# Nanobody substitutions against an SMI1/KNR4 family protein

The target was an SMI1/KNR4 family protein from Actinomycetes.

Target sequence: MDRLVDLDEAAALLLERVERWRSAGLEVGEMTWRDWKAKWPQPLETDRARVNDPDSLGVVISGSGEAELQVVLFRGGWADVDFFDGLDDLGVIPASDIASASGFAALMDQWVVRVFGSLGSVQ

Starting nanobody, numbered sequentially along the chain: QVQLVETGGGLVQPGGSLRLSCTASGFKFSRYSMNWVRQAPGKGLEWLSGINALDGSTYYADSVKGRFTISRDNAKNTLYLQMNSLQPDDTAVYFCARGHIGSRHYYFYYWGQGTQVTVSS

Folding the sequences together gives this model.
Amino acid sequence: MDRLVDLDEAAALLLERVERWRSAGLEVGEMTWRDWKAKWPQPLETDRARVNDPDSLGVVISGSGEAELQVVLFRGGWADVDFFDGLDDLGVIPASDIASASGFAALMDQWVVRVFGSLGSVQ
Amino acid sequence: QVQLVETGGGLVQPGGSLRLSCTASGFKFSRYSMNWVRQAPGKGLEWLSGINALDGSTYYADSVKGRFTISRDNAKNTLYLQMNSLQPDDTAVYFCARGHIGSRHYYFYYWGQGTQVTVSS
């Protein structure tokens, strides 16, 4: 898997957003890491130092009414993005042309709004 | 809060059968793919079976195909694993794990605590 996206930079950019998301009433789970060499299925690691060569970075954001956004960014420049909006919309969001950590962070902002609504309206 | 609780493990003789249950709460159970994974003593995790939420398709690892059957009851928020023709090397802790729509079985964030299955004569 090519190293197109810097996962440590992506995690830092997500960390910059966590307080804002939590202040809007969202629960933000611990970031998870997966080692490139580990066989599937593998335990997810929340301690970055225990992962020598990560291939992915994961996070789950939860809201009211069981609303949920689950994202796994792969260093090859794609993400698995699963969501439930708490009402009747549930599915996946295509994410295959992620060129940078900053591009990913901008997509995360868009996905959070899509799933939980405007942060000013999230209860 | 997402919770998954496995039950139905126990001691069984070779050739015997067990049915495991996994009761789910804290999410729309019917909307998510569900999986069974096991861990034998001193071994890594082994994916066994999955059931897709969208079309109900079932999938099995070669090691259990024909012996194990995954099913679900959405009205009871419960996932099942029927295990037949059990052998000593099926001894393990069995976990249910939440997948997602589209059978995203590469990454399981939510797991149960596991239930022990021991197959010995």
């Amino acid at each position: 898997m090519d190293r197109l996206v810097d996962l440590d930079e992506a995690a830092a950019l997500l960390l910059e957003r966590v307080e804002r998301w939590r202040s809007a009433g969202l629960e933000v789970g611990e970031m998870t890491w997966r080692d490139w060499k580990a066989k599937w299925p593998q335990p997810l690691e929340t301690d970055r130092a225990r992962v020598n060569d990560p291939d992915s970075l994961g996070v789950v954001i939860s809201g009211s009414g069981e609303a949920e956004l689950q994202v796994v960014l792969f260093r090859g420049g794609w993400a698995d993005v699963d969501f439930f909006d708490g009402l009747d919309d549930l599915g996946v969001i295509p994410a295959s042309d992620i060129a940078s950590a900053s591009g990913f962070a901008a997509l995360m902002d868009q996905w959070v709004v899509r799933v939980f609504g405007s942060l000013g309206s999230v209860q | 809060q997402v919770q998954l609780v496995e039950t139905g493990g126990g001691l069984v003789q070779p050739g015997g059968s067990l049915r495991l249950s996994c009761t789910a709460s804290g999410f729309k159970f019917s909307r998510y793919s569900m999986n069974w994974v096991r861990q034998a003593p001193g071994k890594g995790l082994e994916w066994l079976s999955g059931i897709n939420a969208l079309d109900g398709s079932t999938y099995y690892a070669d090691s259990v195909k024909g012996r194990f059957t995954i099913s679900r009851d959405n009205a009871k928020n419960t996932l099942y694993l029927q295990m037949n023709s059990l052998q000593p090397d099926d001894t393990a802790v069995y976990f249910c794990a939440r997948g997602h729509i589209g059978s995203r079985h590469y990454y399981f964030y939510y797991w149960g605590q596991g239930t022990q299955v021991t197959v010995s004569s």

Every structure and every effect on binding described here was predicted by computation rather than measured.

1. The first candidate changed F to E at position 108 in the binder's CDR3, where the ring had rested against target W40 and P41. The calculation strongly disfavored it. No reliable binding pose emerged, plausibly because a carboxylate is costly to strip of water and a poor partner for two largely nonpolar rings. The starting design remained the baseline.

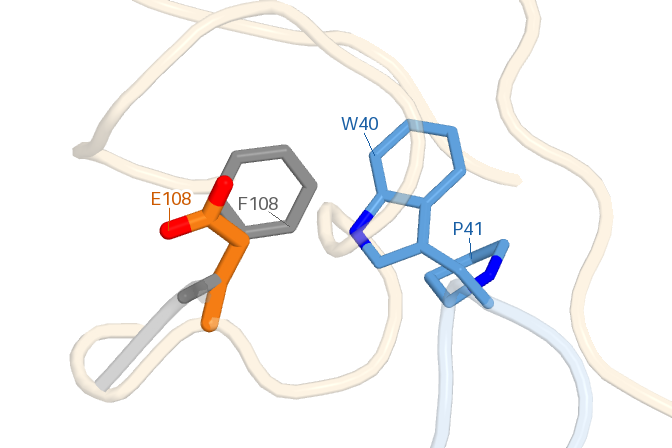
F to E at position 108, overlaid on the baseline pose, with the old side chain gray, the new one orange and target W40 and P41 blue. These views use one predicted model apiece and draw its polar contacts as dashes; the text follows the consensus of the predictions, so the two can differ.

2. Next came Y to H at position 107, whose tyrosine had hydrogen-bonded to target T32 and packed against L44 and V72. This was disfavored. Histidine kept those partners, added a hydrogen bond to target S56 and touched W33, R34 and L57, but hydrogen bonds from binder F27 to target E66 and binder R98 to target Q70 disappeared. The smaller, more polar ring may have fitted locally at the expense of the wider interface.

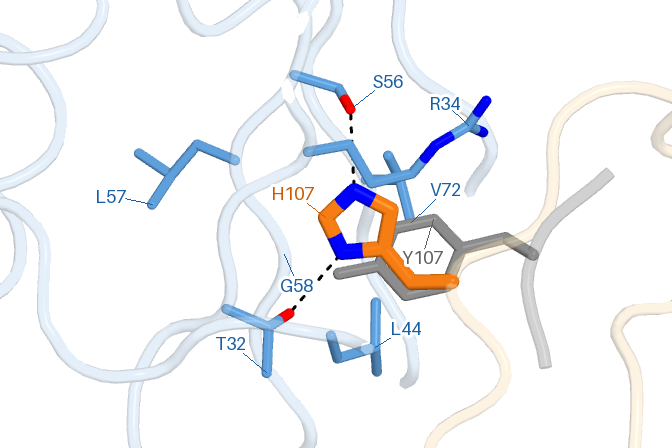
Y to H at position 107, with target T32, L44, S56 and V72.

3. Two CDR3 substitutions came together: H to T at position 100, which had lain against target D82, and Y to N at position 106, whose backbone had hydrogen-bonded to target W40. The calculation favored the pair, and it became the baseline. Both contacts survived, binder N106 also packed against target W40, and binder G102 gained a backbone hydrogen bond to target D82. Smaller side chains may have let the loop settle closer, though neither substitution could be credited alone.

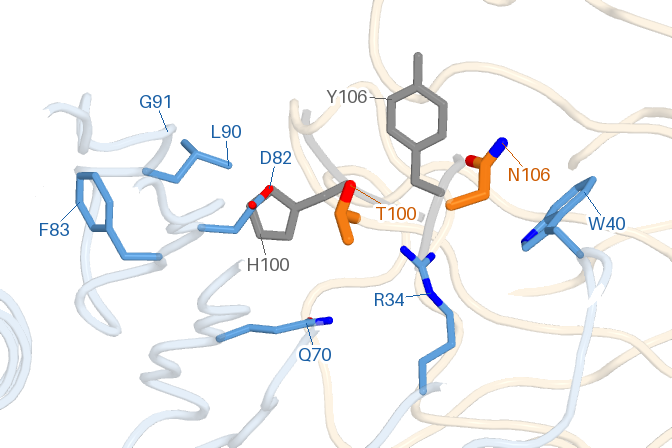
H to T at position 100 and Y to N at position 106, with target residues including W40 and D82.

4. In CDR1, G to K at position 26 replaced a glycine that had only grazed target E66. The calculation was essentially indifferent, and the baseline stood. Lysine made no more than glancing contact either, so its charge apparently went unused. Binder F27 lost its backbone hydrogen bond to target E66, and binder Y107 its packing with target R34.

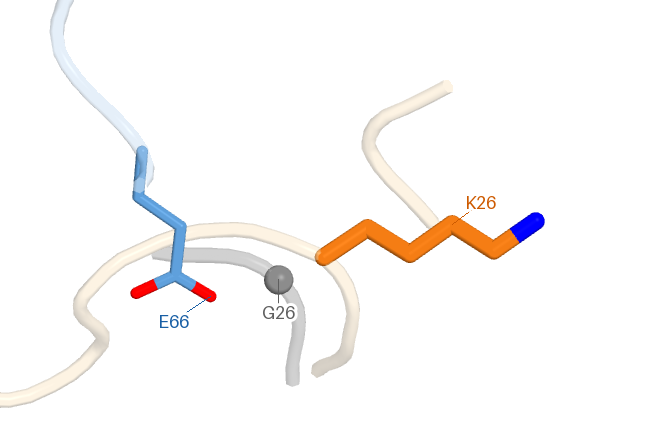
G to K at position 26, beside target E66.

5. This candidate combined Y to V at position 107 with F to I at position 108. In the baseline, the tyrosine had touched target R34, L44 and V72, and the phenylalanine target W40. The pair was heavily disfavored, and the binder could not be placed with confidence. Hydrophobicity alone seemed insufficient, perhaps because branched side chains lack the reach and flat faces of the rings.

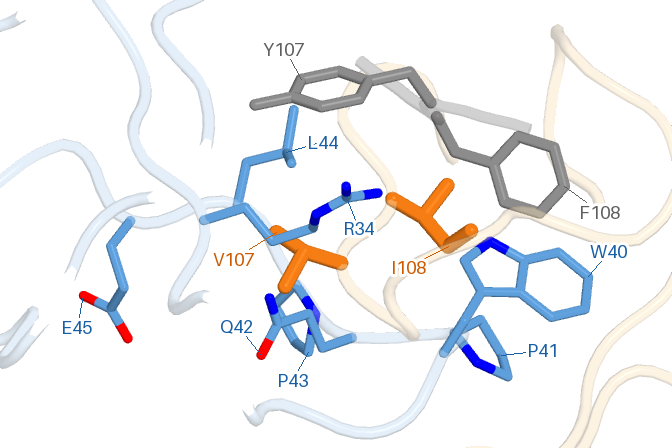
Y to V at position 107 and F to I at position 108, overlaid on the baseline pose near target R34, W40 and L44.

6. The glycine at the fringe of target E66 was changed again, this time G to Y at position 26. It was neither favored nor disfavored, and glycine stayed. Tyrosine scarcely reached target E66, although binder K28 gained packing and a salt bridge with that glutamate. With lysine also neutral, position 26 looked too peripheral to matter much.

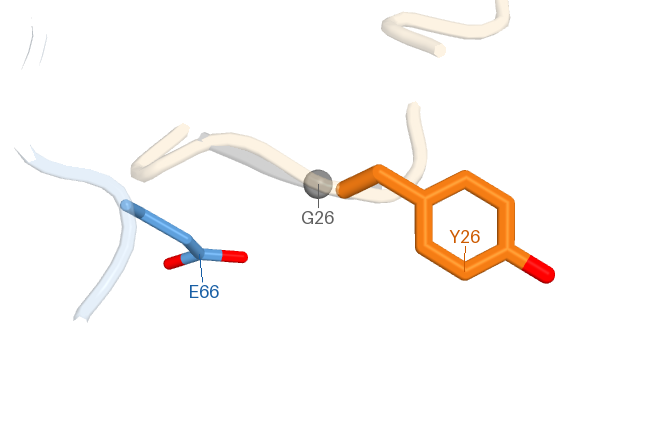
G to Y at position 26, beside target E66.

7. Four substitutions followed: Y to H at position 32, I to L at 101, N to D at 106 and F to M at 108. Binder Y32 had hydrogen-bonded to target E68, while binder N106 and F108 had contacted target W40. Binder I101 had packed against target D82, F83 and L90, with a backbone hydrogen bond to D82. The calculation disfavored the set. The W40 contacts partly survived, but histidine only brushed target E68, and leucine kept only its packing with target D82. The backbone bonds from binder positions 101 and 102 both vanished, suggesting a loosened loop without identifying the cause.

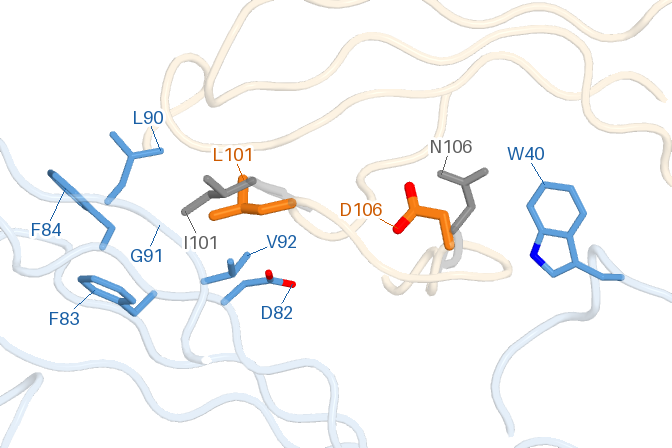
I to L at position 101 and N to D at position 106, with target W40, D82, F83 and L90.

8. Another candidate carried R to H at position 31, H to G at 105, N to Y at 106 and Y to N at 109. Binder R31 had touched target L90, and binder H105 had hydrogen-bonded to target R34 and leaned on F74. Binder N106 had engaged target W40, while binder Y109 had covered target T32, L44, V59 and V60. This combination was strongly disfavored and gave no dependable pose. Removing the rings at 105 and 109 probably cost packing, though the effects could not be separated.

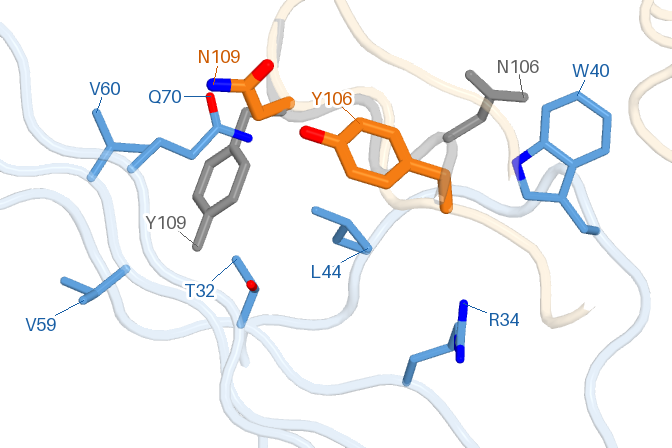
Y to N at position 109 and N to Y at position 106, overlaid on the baseline pose near target T32, W40, L44 and V60.

9. A single substitution, R to E at position 31, reversed the charge of a side chain that had rested on target L90. The calculation disfavored it by a wide margin. Glutamate still touched that leucine, and only the contact between binder Y109 and target V59 was lost, which hardly explained so large an effect. Repulsion from an acidic target surface bearing E66, E68 and D82 was a reasonable inference.

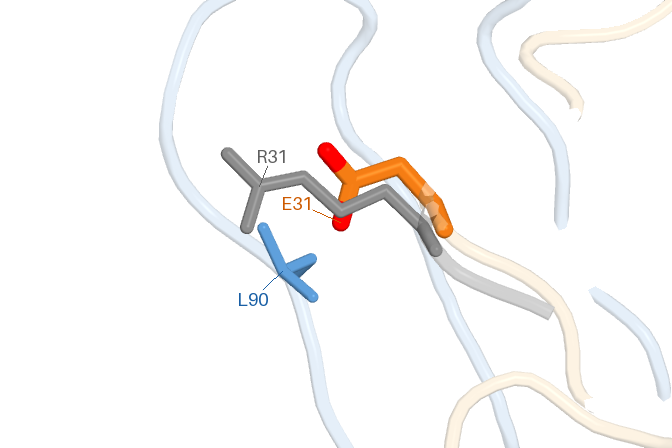
R to E at position 31, beside target L90.

10. Here K to R at position 28 accompanied N to L at position 106. Lysine had packed against target F84, and asparagine had met target W40 through packing and a backbone hydrogen bond. The calculation showed no real preference, so the baseline was kept. Arginine retained target F84 and added a salt bridge to E66 and a hydrogen bond to the G65 backbone. Leucine touched target W40 and P41 but lost the backbone bond. Binder Y107 gained contact with target W40 as binder W47 and F108 lost it, so gains and losses may have cancelled.

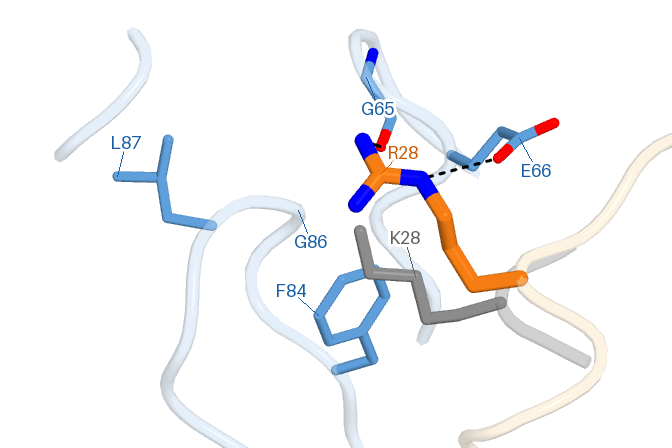
K to R at position 28, with target G65, E66 and F84.

11. CDR3 then received H to G at position 105, N to G at 106, Y to H at 107 and Y to D at 109. Together the old residues had contacted target T32, R34, W40, L44, V59, V60, V72 and F74. The candidate was sharply disfavored, with no trustworthy placement on the target. Adjacent glycines may have made the loop too flexible, while aspartate would have brought charge to a largely nonpolar patch.

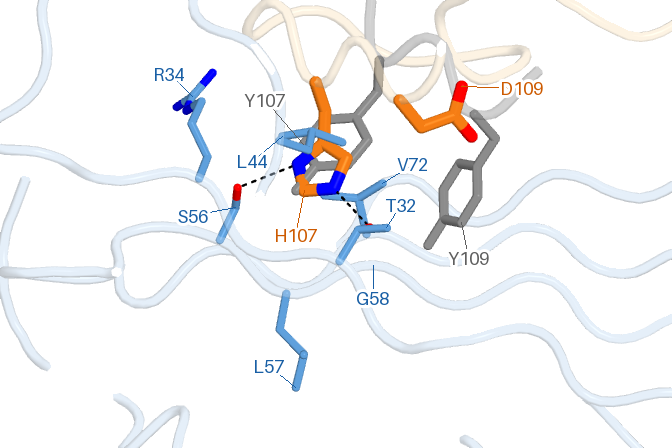
Y to H at position 107 and Y to D at position 109, with target T32, R34, L44 and V72.

12. The next set was K to T at position 28, N to Y at 106, Y to H at 107 and Y to N at 109. Lysine had touched target F84, asparagine target W40, and the tyrosines the target surface around L44, V60 and V72. It was disfavored by the calculation. Threonine hydrogen-bonded to target E66, histidine did so to target T32 and S56, and binder Y106 held target W40. However, binder N109 barely reached target L44, and binder R98 lost its salt bridge to target E68. The new polar contacts apparently could not compensate.

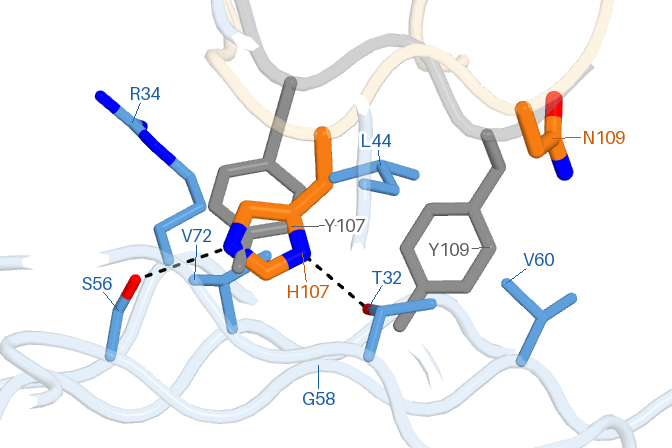
Y to H at position 107 and Y to N at position 109, with target T32, L44, S56 and V60.

13. H to G at position 105 and Y to N at position 109 were then tried as a pair. Histidine had engaged target R34 and F74, and tyrosine target T32, L44, V59 and V60. The calculation disfavored the change. Glycine made no lasting contact and asparagine only skimmed target L44 and Q70, consistent with a cost from lost packing. The penalty was milder than in candidate 8, hinting that the extra substitutions at 31 or 106 had contributed there.

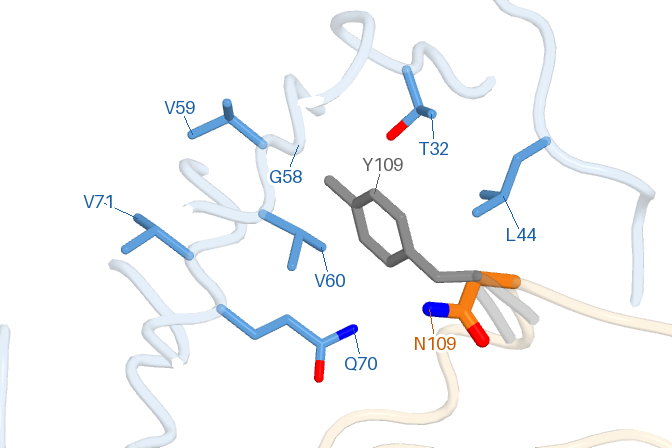
Y to N at position 109, with target T32, L44, V60 and Q70.

14. This candidate joined Y to S at position 32 with Y to Q at position 107. The first tyrosine had hydrogen-bonded to target E68, and the second had lain against target R34, L44 and V72. It was strongly disfavored, and its pose was left uncertain. Serine was probably too short to reach the glutamate, and glutamine lacked the ring's packing surface, but either could have dominated.

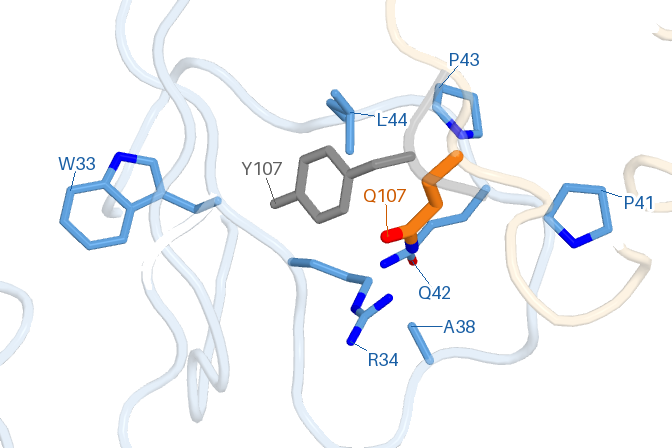
Y to Q at position 107, overlaid on the baseline pose near target R34, P43 and L44.

15. At the base of CDR3, R to Q at position 98 replaced an arginine that had formed a salt bridge with target E68 and a hydrogen bond with Q70. The calculation favored it, making it the new baseline. Glutamine had no persistent target contact. Elsewhere, binder R31 gained a salt bridge to target E66 and packing with F84, and binder L54 reached target L90, while binder F27, K28 and L45 gave up contacts. The benefit may have come from a resettling of the interface.

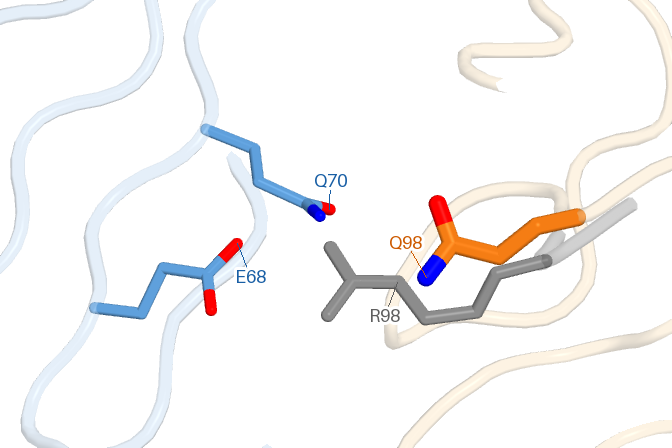
R to Q at position 98, with target E68 and Q70.

16. On that baseline, Y to F at position 32 was paired with F to E at position 108. Tyrosine had both touched and hydrogen-bonded to target E68, and phenylalanine had sat against target W40 and P41. The pair was heavily disfavored and yielded no convincing pose. Glutamate at 108 had done the same alone in candidate 1, so it was the likely cause, leaving the value of the tyrosine hydroxyl unresolved.

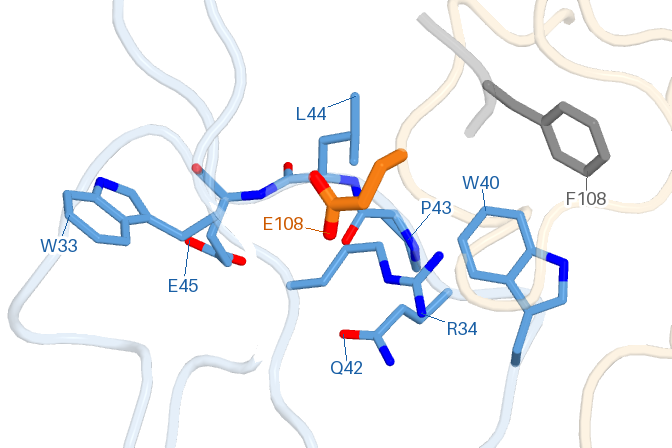
F to E at position 108, overlaid on the baseline pose near target W40, P43 and L44.

17. Substitutions across the CDRs came next: F to V at position 29, S to N at 33, L to A at 54 and Q to R at 98. Of the old residues, only leucine had held a steady contact, with target L90. The set was favored by the calculation and carried forward. The restored arginine bridged to target E68 again, while the other new residues made no lasting contact. Binder I101 exchanged its contacts with target Q70 for packing with F84, binder T100 went from hydrogen bonding to packing with target D82, and binder L45 picked up target P43. Since removing this arginine had earlier been favored, its value may have depended on loop shape, or the other substitutions may have outweighed its cost.

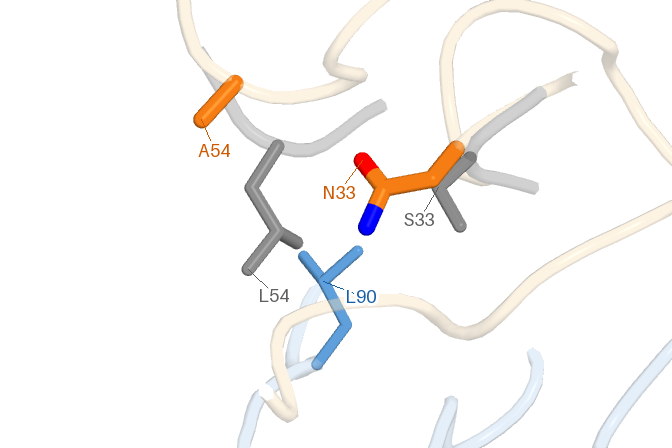
L to A at position 54 and S to N at position 33, with target L90.

18. A further candidate combined K to R at position 28, R to H at 98, G to M at 99 and Y to M at 109. Lysine had grazed target E66, arginine had bridged to target E68, and glycine had brushed target Q70. Tyrosine had hydrogen-bonded to the target E30 backbone and packed against T32, L44 and V60. The calculation strongly disfavored the set, and no reliable complex emerged. Crowding at 99 and loss of the ring at 109 were plausible causes, though neither was isolated.

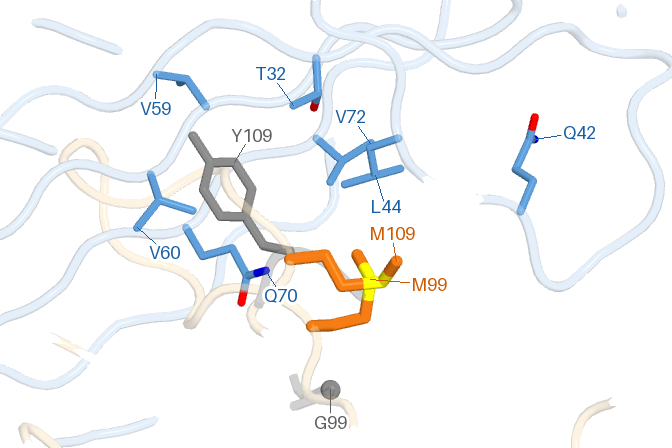
Y to M at position 109 and G to M at position 99, overlaid on the baseline pose near target T32, L44, V60 and Q70.

Candidate 17 was the best design overall, strongly favored over the start and with a confidently predicted interface. It carried F to V at position 29, S to N at 33, L to A at 54, H to T at 100 and Y to N at 106.

Final sequence: QVQLVETGGGLVQPGGSLRLSCTASGFKVSRYNMNWVRQAPGKGLEWLSGINAADGSTYYADSVKGRFTISRDNAKNTLYLQMNSLQPDDTAVYFCARGTIGSRHNYFYYWGQGTQVTVSS

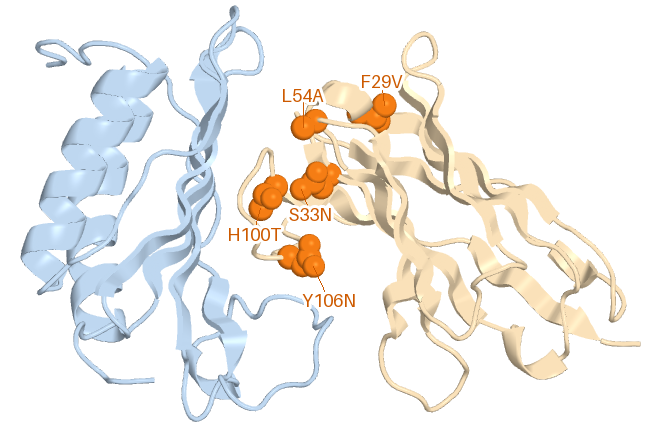
The final complex, with the target pale blue, the binder pale orange and side chains that differ from the start as orange spheres.

The predictions favored an interface carried mainly by CDR3, with aromatic side chains at 107 to 109. Binder Y107 and Y109 covered the target patch formed by T32, L44, V60 and V72, adding hydrogen bonds as they packed. Binder F108, helped by framework V37, L45 and W47, met the target loop around W40 and P41. Binder residues 101 to 103 held target D82 through backbone hydrogen bonds, with binder I101 against target F83, F84 and L90, and binder H105 against target F74 and D80. Small polar residues at 100 and 106 were favored as a pair.

Near target E66 and E68, the preferred design kept binder R31 and Y32, whereas the salt bridge from position 98 was dispensable in at least one setting and position 26 tolerated large side chains. The predictions argued most clearly against glutamate at 31 or 108, and every candidate that replaced a residue from 107 to 109 was disfavored, even when it gained hydrogen bonds.